# Designing a minibinder for an NlpC/P60 family protein

The target is an NlpC/P60 family protein from the Terrabacteria group.

Target sequence: MNVQETTNSQVSFSSKGAAIYQAALSQVGAIQDCTMLVTNALKSVGINYHDWPAGYMSLGTIVSASEAQPGDLIYYANGGMGLAHIAVYAGNGKAIHGGWLGNQTVVNSADIGSGAVYIRVK

Starting binder sequence: RLTTREAVERMFEEAKDYGKGSWLFDQEDVPPMQAELFDDGRLEINVGKTGRLYRVRVASVDEAVRALEEIAAAQ

The two are predicted to dock like this:
Amino acid sequence: MNVQETTNSQVSFSSKGAAIYQAALSQVGAIQDCTMLVTNALKSVGINYHDWPAGYMSLGTIVSASEAQPGDLIYYANGGMGLAHIAVYAGNGKAIHGGWLGNQTVVNSADIGSGAVYIRVK
Amino acid sequence: RLTTREAVERMFEEAKDYGKGSWLFDQEDVPPMQAELFDDGRLEINVGKTGRLYRVRVASVDEAVRALEEIAAAQ
């Protein structure tokens, strides 16, 4: 049986989050700020947006950390340096971060800094 | 690691492409500074730990580099 087939009822939800996640993951190793990582990832779903980290909360709805899925955004009021931060949740307590240690793009803990808010992109 | 000038040059390219460019200036002897450059020449700089926000208007890479260096020196 061909198993590449997907159901139509789930494509829009899984495609958007999955697309954002994959676009963010493909940037691991890039030298860029945290907002640029997310801006580039959002292009995969037709969103052209670049702002301070807090602005990205306007692109979707807040979800709880327990409901978060890969591709949700994580806004941090303090990313650990007294500056706001934005990342892409990668599942399993991990996130894809730009701006890590001198503008690196890495996968690392989602549980950093303080004030984390998860956003499901519309 | 990019120099300040290289980072600013990148920010101008991003601003052209996306309407805004950004960079984290993370030096050991200066609080980290998140910079945002808009395509209309506004440069906004948020200084970590203190939360100070500086806004200047720049017309060139040279002006932006000077502004960043002056703000860093004032910390």
């Amino acid at each position: 049986m061909n198993v590449q087939e997907t159901t139509n009822s789930q494509v829009s939800f899984s495609s958007k989050g999955a697309a954002i996640y994959q676009a963010a993951l493909s940037q691991v190793g890039a030298i860029q700020d945290c907002t640029m990582l997310v801006t580039n990832a959002l292009k995969s779903v037709g969103i052209n947006y670049h702002d301070w980290p807090a602005g990205y909360m306007s692109l979707g709805t807040i979800v709880s950390a327990s409901e978060a899925q890969p591709g949700d955004l994580i806004y941090y009021a303090n990313g650990g340096m007294g500056l706001a931060h934005i990342a892409v949740y990668a599942g399993n307590g991990k996130a894809i971060h730009g701006g890590w240690l001198g503008n690196q793009t890495v996968v690392n803990s989602a549980d950093i800094g303080s004030g984390a808010v998860y956003i499901r992109v519309k | 690691r990019l120099t300040t000038r290289e980072a600013v040059e990148r920010m101008f390219e991003e601003a052209k492409d996306y309407g805004k460019g950004s960079w984290l200036f993370d030096q050991e002897d200066v609080p980290p500074m998140q910079a945002e450059l808009f395509d209309d020449g506004r440069l906004e700089i948020n200084v970590g730990k203190t939360g100070r926000l500086y806004r200047v208007r720049v017309a060139s890479v040279d002006e932006a580099v000077r502004a960043l260096e002056e703000i860093a020196a004032a910390q």

All structures and binding effects here are predicted by computation, not measured in experiments.

## Design 1

Problem: Is the interaction with the target likely to be reinforced by W23T, in the binder's first strand?

Solution: No, it is predicted to be severely undermined. In the parent sequence, meaning the best design so far, W23 rests against target I31 and N103. With threonine, no reliable bound arrangement emerges, probably because the small side chain cannot cover the same surface as the indole ring. The mutation is dropped.

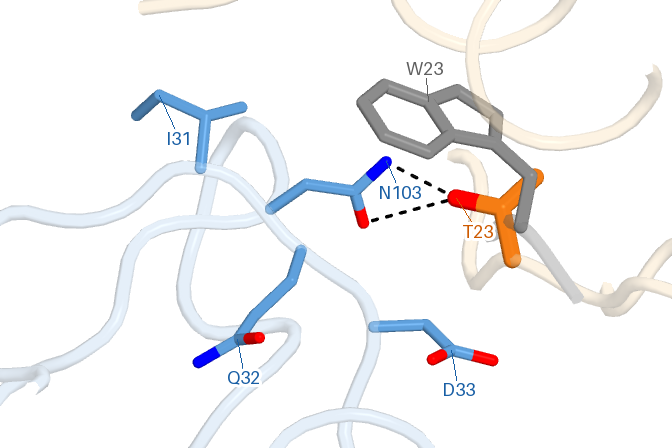
W23T near target I31, Q32, D33 and N103, with the old side chain gray, the new one orange and target residues blue. Dashes in these pictures mark polar contacts in a single prediction; some don't hold up in repeat predictions, and the text doesn't count them.

## Design 2

Problem: Could E14D/S22A, in the first helix and first strand, weaken the interaction?

Solution: Yes, it is expected to weaken it greatly. Binder E14 lies against target M36, while binder S22 hydrogen-bonds to target D33, T35 and H50. Aspartate has less reach and alanine lacks the hydroxyl, so either could explain why the binder can no longer be placed with confidence. Neither is kept.

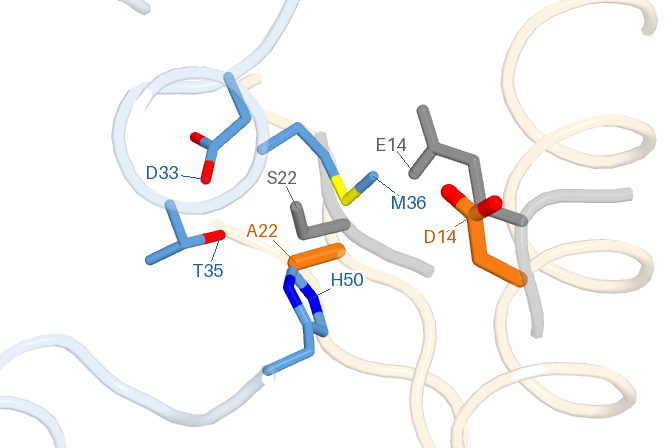
E14D/S22A with target D33, T35, M36 and H50.

## Design 3

Problem: Consider R10Q/L53F, in the first helix and fourth strand. Does it raise, lower, or preserve binding?

Solution: It preserves predicted binding. Binder R10 hydrogen-bonds to the backbone of target I31, which glutamine only grazes. Binder L53 brushes target W52, and phenylalanine finds no lasting contact. Both positions appear peripheral, and the parent sequence stays.

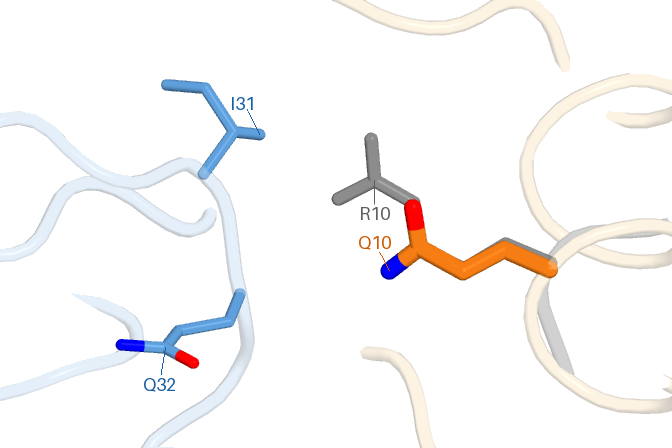
R10Q beside target I31 and Q32.

## Design 4

Problem: Is K20R/F38Y, in the first and second strands, likely to reinforce the interaction?

Solution: Yes, the prediction is a stronger interaction. Like the lysine, binder R20 lies against target H50 and D51 and forms a salt bridge with the latter, but its side chain also hydrogen-bonds to the H50 backbone. Binder Y38 lightly touches target W52, where phenylalanine has no stable contact. Arginine's broad hydrogen-bonding tip may explain the gain, although neither mutation is tested alone. Both enter the parent sequence.

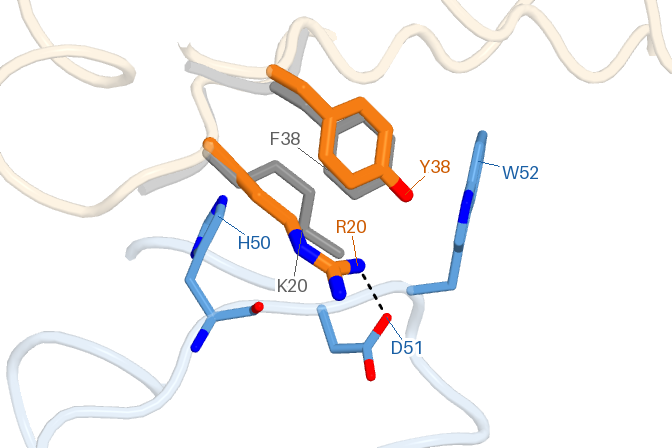
K20R/F38Y with target H50, D51 and W52.

## Design 5

Problem: Could E36D/E44F, in the second and third strands, weaken the interaction?

Solution: Yes, a large loss is predicted. Binder E36 packs against target W52, and binder E44 hydrogen-bonds to that same tryptophan. The variant has no dependable binding mode. Shortening one side chain or removing the other's hydrogen-bond acceptor could be responsible, and both mutations are discarded.

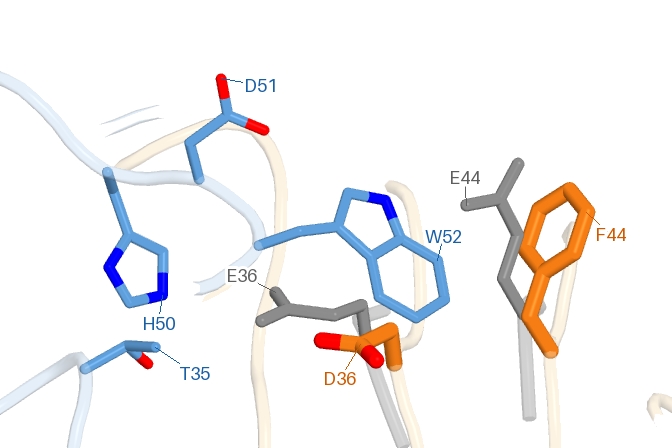
E36D/E44F with target T35, H50, D51 and W52.

## Design 6

Problem: Consider W23S/P32V, in the first strand and the following loop. Does binding rise, fall, or hold?

Solution: Predicted binding falls sharply, and the complex becomes uncertain. Serine removes the ring that covers target I31 and N103, while valine replaces a rigid proline lying against target M81 and L83. Design 1 suggests that losing binder W23 could suffice, so the effect of P32V is unknown. The parent sequence stays.

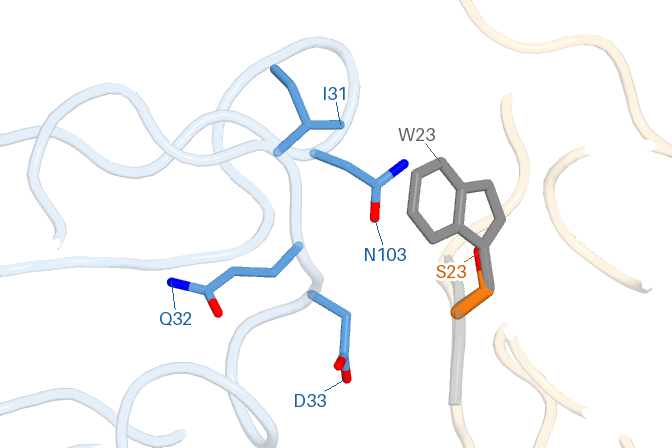
W23S laid onto the parent's pose, with target I31, Q32, D33 and N103.

## Design 7

Problem: Is the interaction likely to be reinforced by Y18W/W23S, in the first helix and first strand?

Solution: No, it is expected to be badly undermined, with no trustworthy placement of the binder. Binder Y18 contacts target M36, T39, K43 and H50, hydrogen-bonding to K43. Tryptophan is bulkier and lacks the hydroxyl, but the loss of binder W23 may again account for the result. Neither mutation is retained.

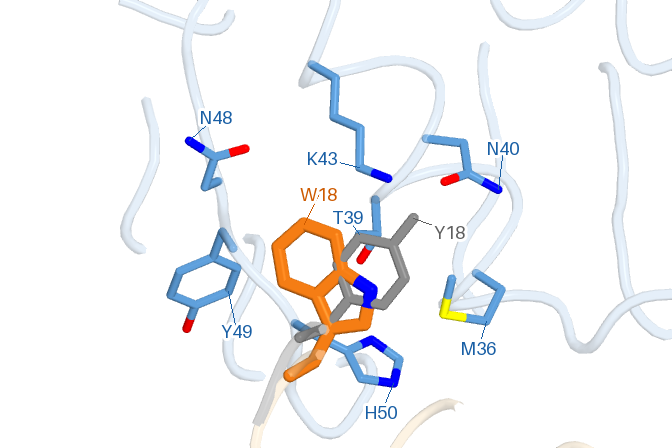
Y18W among target M36, T39, N40, K43, N48, Y49 and H50.

## Design 8

Problem: Could R20T/L24P, both in the first strand, weaken the interaction?

Solution: Yes, modelled binding is far weaker, and no convincing complex forms. Threonine cannot reproduce the salt bridge from binder R20 to target D51. Proline lacks an amide hydrogen and restricts the backbone, which may disrupt the main-chain hydrogen bond from binder L24 to target N103. The effects cannot be separated, and both mutations are dropped.

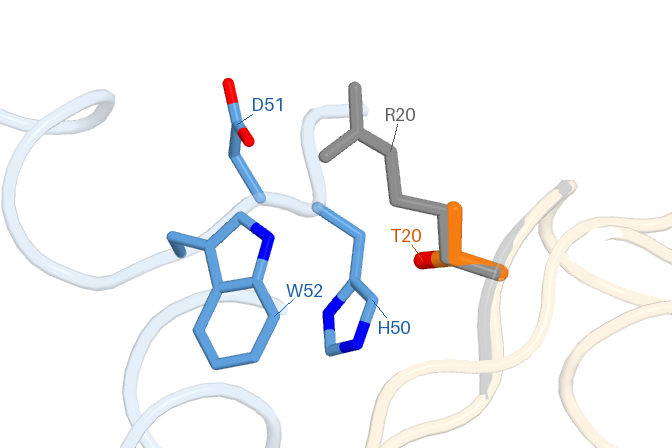
R20T laid onto the parent's pose, with target H50, D51 and W52.

## Design 9

Problem: Consider E36L, in the second strand. Does it raise, lower, or preserve binding?

Solution: It raises predicted binding substantially. Glutamate contacts target W52, whereas leucine fits against both D51 and W52, and binder E44 also settles against that tryptophan. A nonpolar side chain plausibly suits the ring and avoids burying a charge near target acids: in the starting model, binder E36 sits close to target D33. E36L joins the parent sequence.

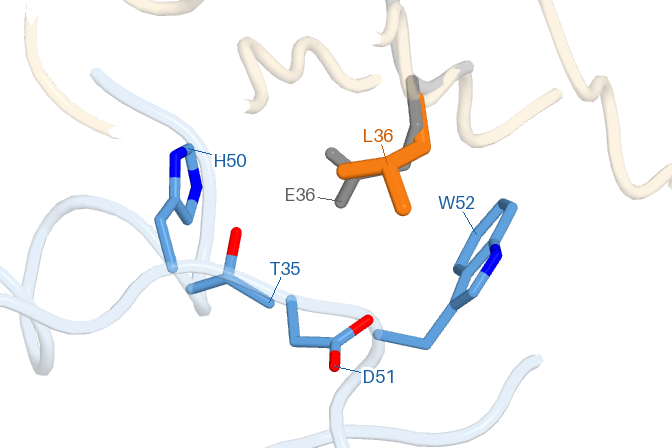
E36L with target T35, H50, D51 and W52.

## Design 10

Problem: Is S22D/L24F, in the first strand, likely to reinforce the interaction?

Solution: No, the computed interaction is much weaker. Binder D22 keeps serine's hydrogen bonds to target T35 and H50, but trades the bond to target D33 for a close approach of negative charges. Binder F24 retains the backbone bond to target N103 and shifts its packing from G99 to D33, M81 and L83. Binder L36 and E44 lose packing against target D51 and W52, respectively. Repulsion is a plausible cause, though this pair does not isolate it. The parent sequence stays.

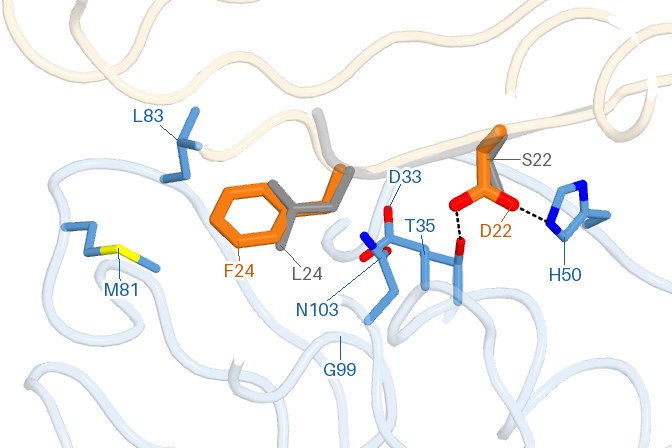
S22D/L24F with target D33, T35, H50, M81, L83, G99 and N103.

## Design 11

Problem: Could the loop mutation E28P weaken the interaction?

Solution: Unlikely; predicted binding stays similar. Neither residue makes lasting contact with the target, and the binder loop seems to accept proline without benefit. It is not adopted.

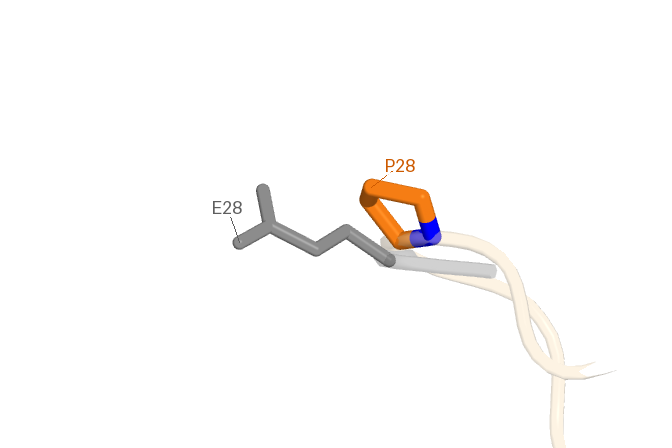
E28P, with no target residue near enough to draw.

## Design 12

Problem: Consider Y18A, in the first helix. Does it raise, lower, or preserve binding?

Solution: It is predicted to preserve it. Alanine gives up tyrosine's packing against target M36, T39, K43, N48 and H50, along with the hydrogen bond to K43. Binder R20 also loses packing against target D51. Meanwhile, binder L24 gains contact with target G102, and binder D26 hydrogen-bonds to that glycine's backbone. These gains may compensate, or tyrosine may contribute less than its footprint suggests. The parent sequence keeps Y18.

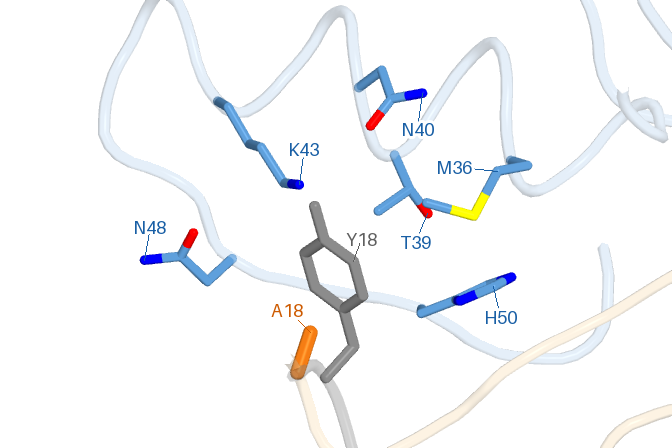
Y18A with target M36, T39, N40, K43, N48 and H50.

## Design 13

Problem: Is the interaction likely to be reinforced by Y18A/S22N?

Solution: No, it is predicted to be strongly undermined. Binder A18 only skims target H50. Binder N22 presses against target D33, T35 and H50 without serine's hydrogen bonds, and binder Q34 loses its bond to D33, although binder W23 gains contact with target Q32. Since Y18A alone is tolerated, S22N is the likely cause, perhaps being too large for this polar site. Neither is kept.

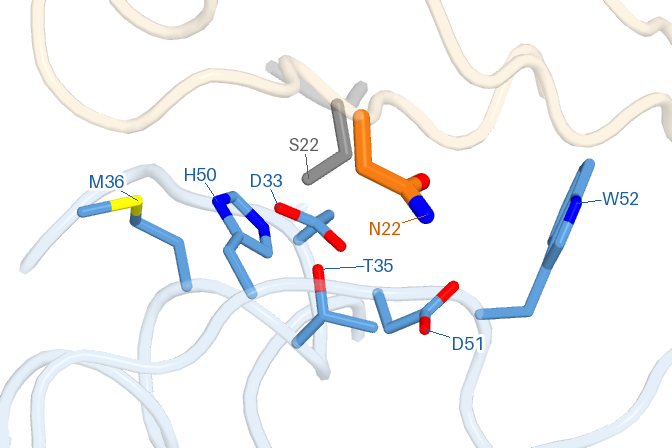
S22N with target D33, T35, M36, H50, D51 and W52.

## Design 14

Problem: Could E14D alone, in the first helix, weaken the interaction?

Solution: Yes, it is expected to weaken it greatly. Both glutamate and aspartate lie against target M36, so the contacts do not explain the loss. This mutation could account for Design 2, leaving the effect of S22A unresolved. The parent sequence keeps E14.

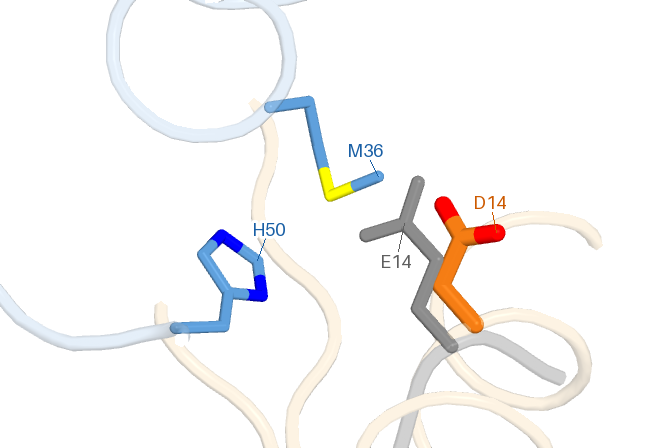
E14D beside target M36 and H50.

## Design 15

Problem: Consider L36Y/N46L, in the second and third strands. Does binding rise, fall, or hold?

Solution: Modelled binding holds. Binder Y36 keeps leucine's contacts with target D51 and W52, adds H50, and hydrogen-bonds to T35 and the D51 backbone. Binder L46 meets target W52 and L83, as asparagine does. Binder Y38 gains a hydrogen bond to target W52, while binder E44 loses its packing there. The new bonds may merely repay the cost of shedding water. The parent sequence stays.

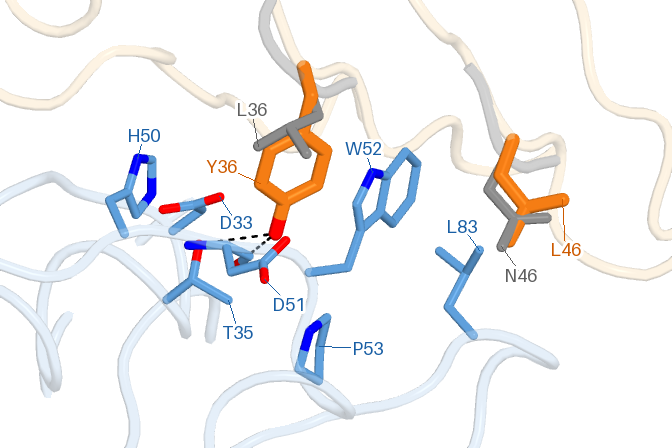
L36Y/N46L with target D33, T35, H50, D51, W52, P53 and L83.

## Design 16

Problem: Is L24E, in the first strand, likely to reinforce the interaction?

Solution: No, the predicted interaction is left much as it is. Glutamate loses leucine's contact with target G99 but keeps the backbone hydrogen bond to target N103, which may be what matters here. Binder Q34 switches its hydrogen bond from target D33 to the backbone of target A84. The mutation is not carried forward.

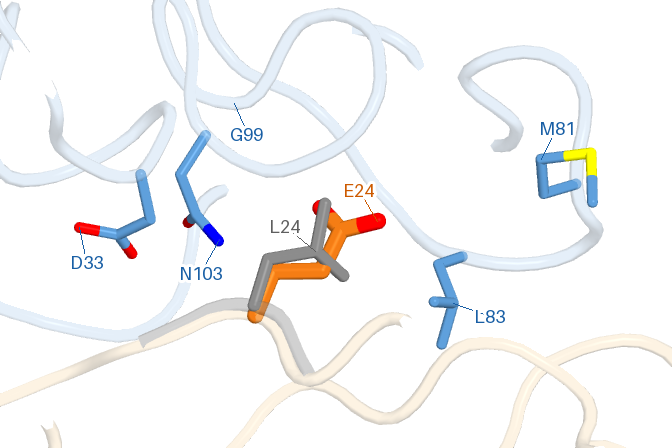
L24E with target D33, M81, L83, G99 and N103.

## Design 17

Problem: Could the loop mutation G48N weaken the interaction?

Solution: Yes, weaker binding is predicted. Binder G48 just grazes target M81, G82 and L83. Asparagine hydrogen-bonds to the M81 and G82 backbones and leans on M81 and L83, but binder P32 and Q34 lose their packing against target L83. The added side chain may displace more useful contacts, so glycine stays.

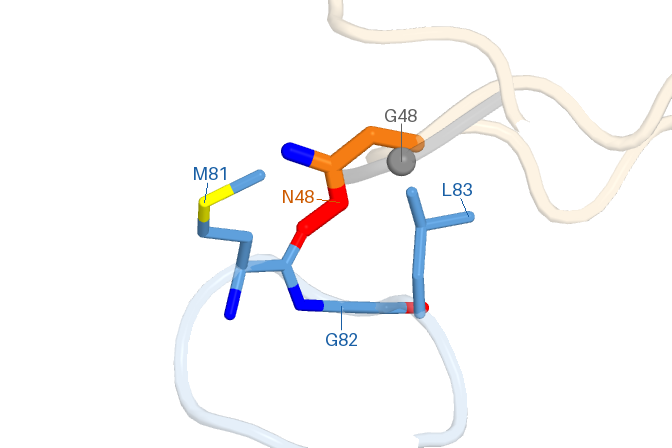
G48N beside target M81, G82 and L83.

## Design 18

Problem: Consider L24F alone, in the first strand. Does it raise, lower, or preserve binding?

Solution: It preserves computed binding. Phenylalanine keeps the contact with target G99 and the backbone bond to N103, and reaches target M81, L83 and G102 without clear benefit. This tolerance points to S22D as the likely cause of the loss in Design 10. The parent sequence is unchanged.

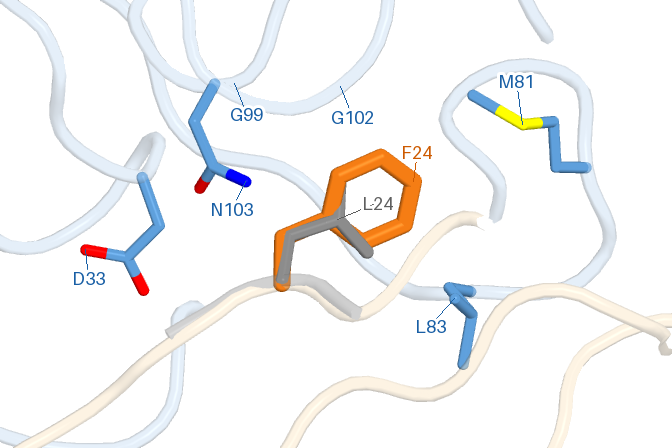
L24F with target D33, M81, L83, G99, G102 and N103.

## What the predictions favor

The best design carries K20R/E36L/F38Y and is predicted to bind far better than the starting binder.

Final sequence: RLTTREAVERMFEEAKDYGRGSWLFDQEDVPPMQALLYDDGRLEINVGKTGRLYRVRVASVDEAVRALEEIAAAQ

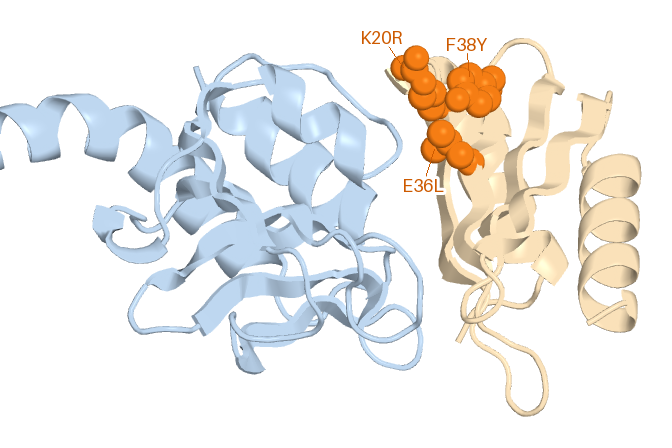
The final complex, with the target pale blue, the binder pale orange and the K20R/E36L/F38Y side chains as orange spheres.

The predictions favor an uncharged packing residue at binder position 36, against target D51 and W52. Leucine gives the clearest gain, and tyrosine is comparable when paired with N46L. Binder Q34, E44 and N46 surround the same tryptophan. Binder R20, facing target H50 and D51, is favored together with binder Y38.

The interface also appears to depend on a large aromatic side chain at binder position 23, against target I31 and N103, and a small hydroxyl-bearing one at position 22, bonding to target D33, T35 and H50. Binder position 14 prefers glutamate to aspartate, for unclear reasons. Position 24 accepts varied side chains that keep its backbone bond to target N103, and binder positions 10, 18, 28 and 53 tolerate the changes in Designs 3, 11 and 12.

In the binder, the predictions argue against shrinking W23, shortening E14, putting an acid or extra bulk at position 22, and crowding target L83 from position 48. The pairs R20T/L24P and E36D/E44F are also best avoided.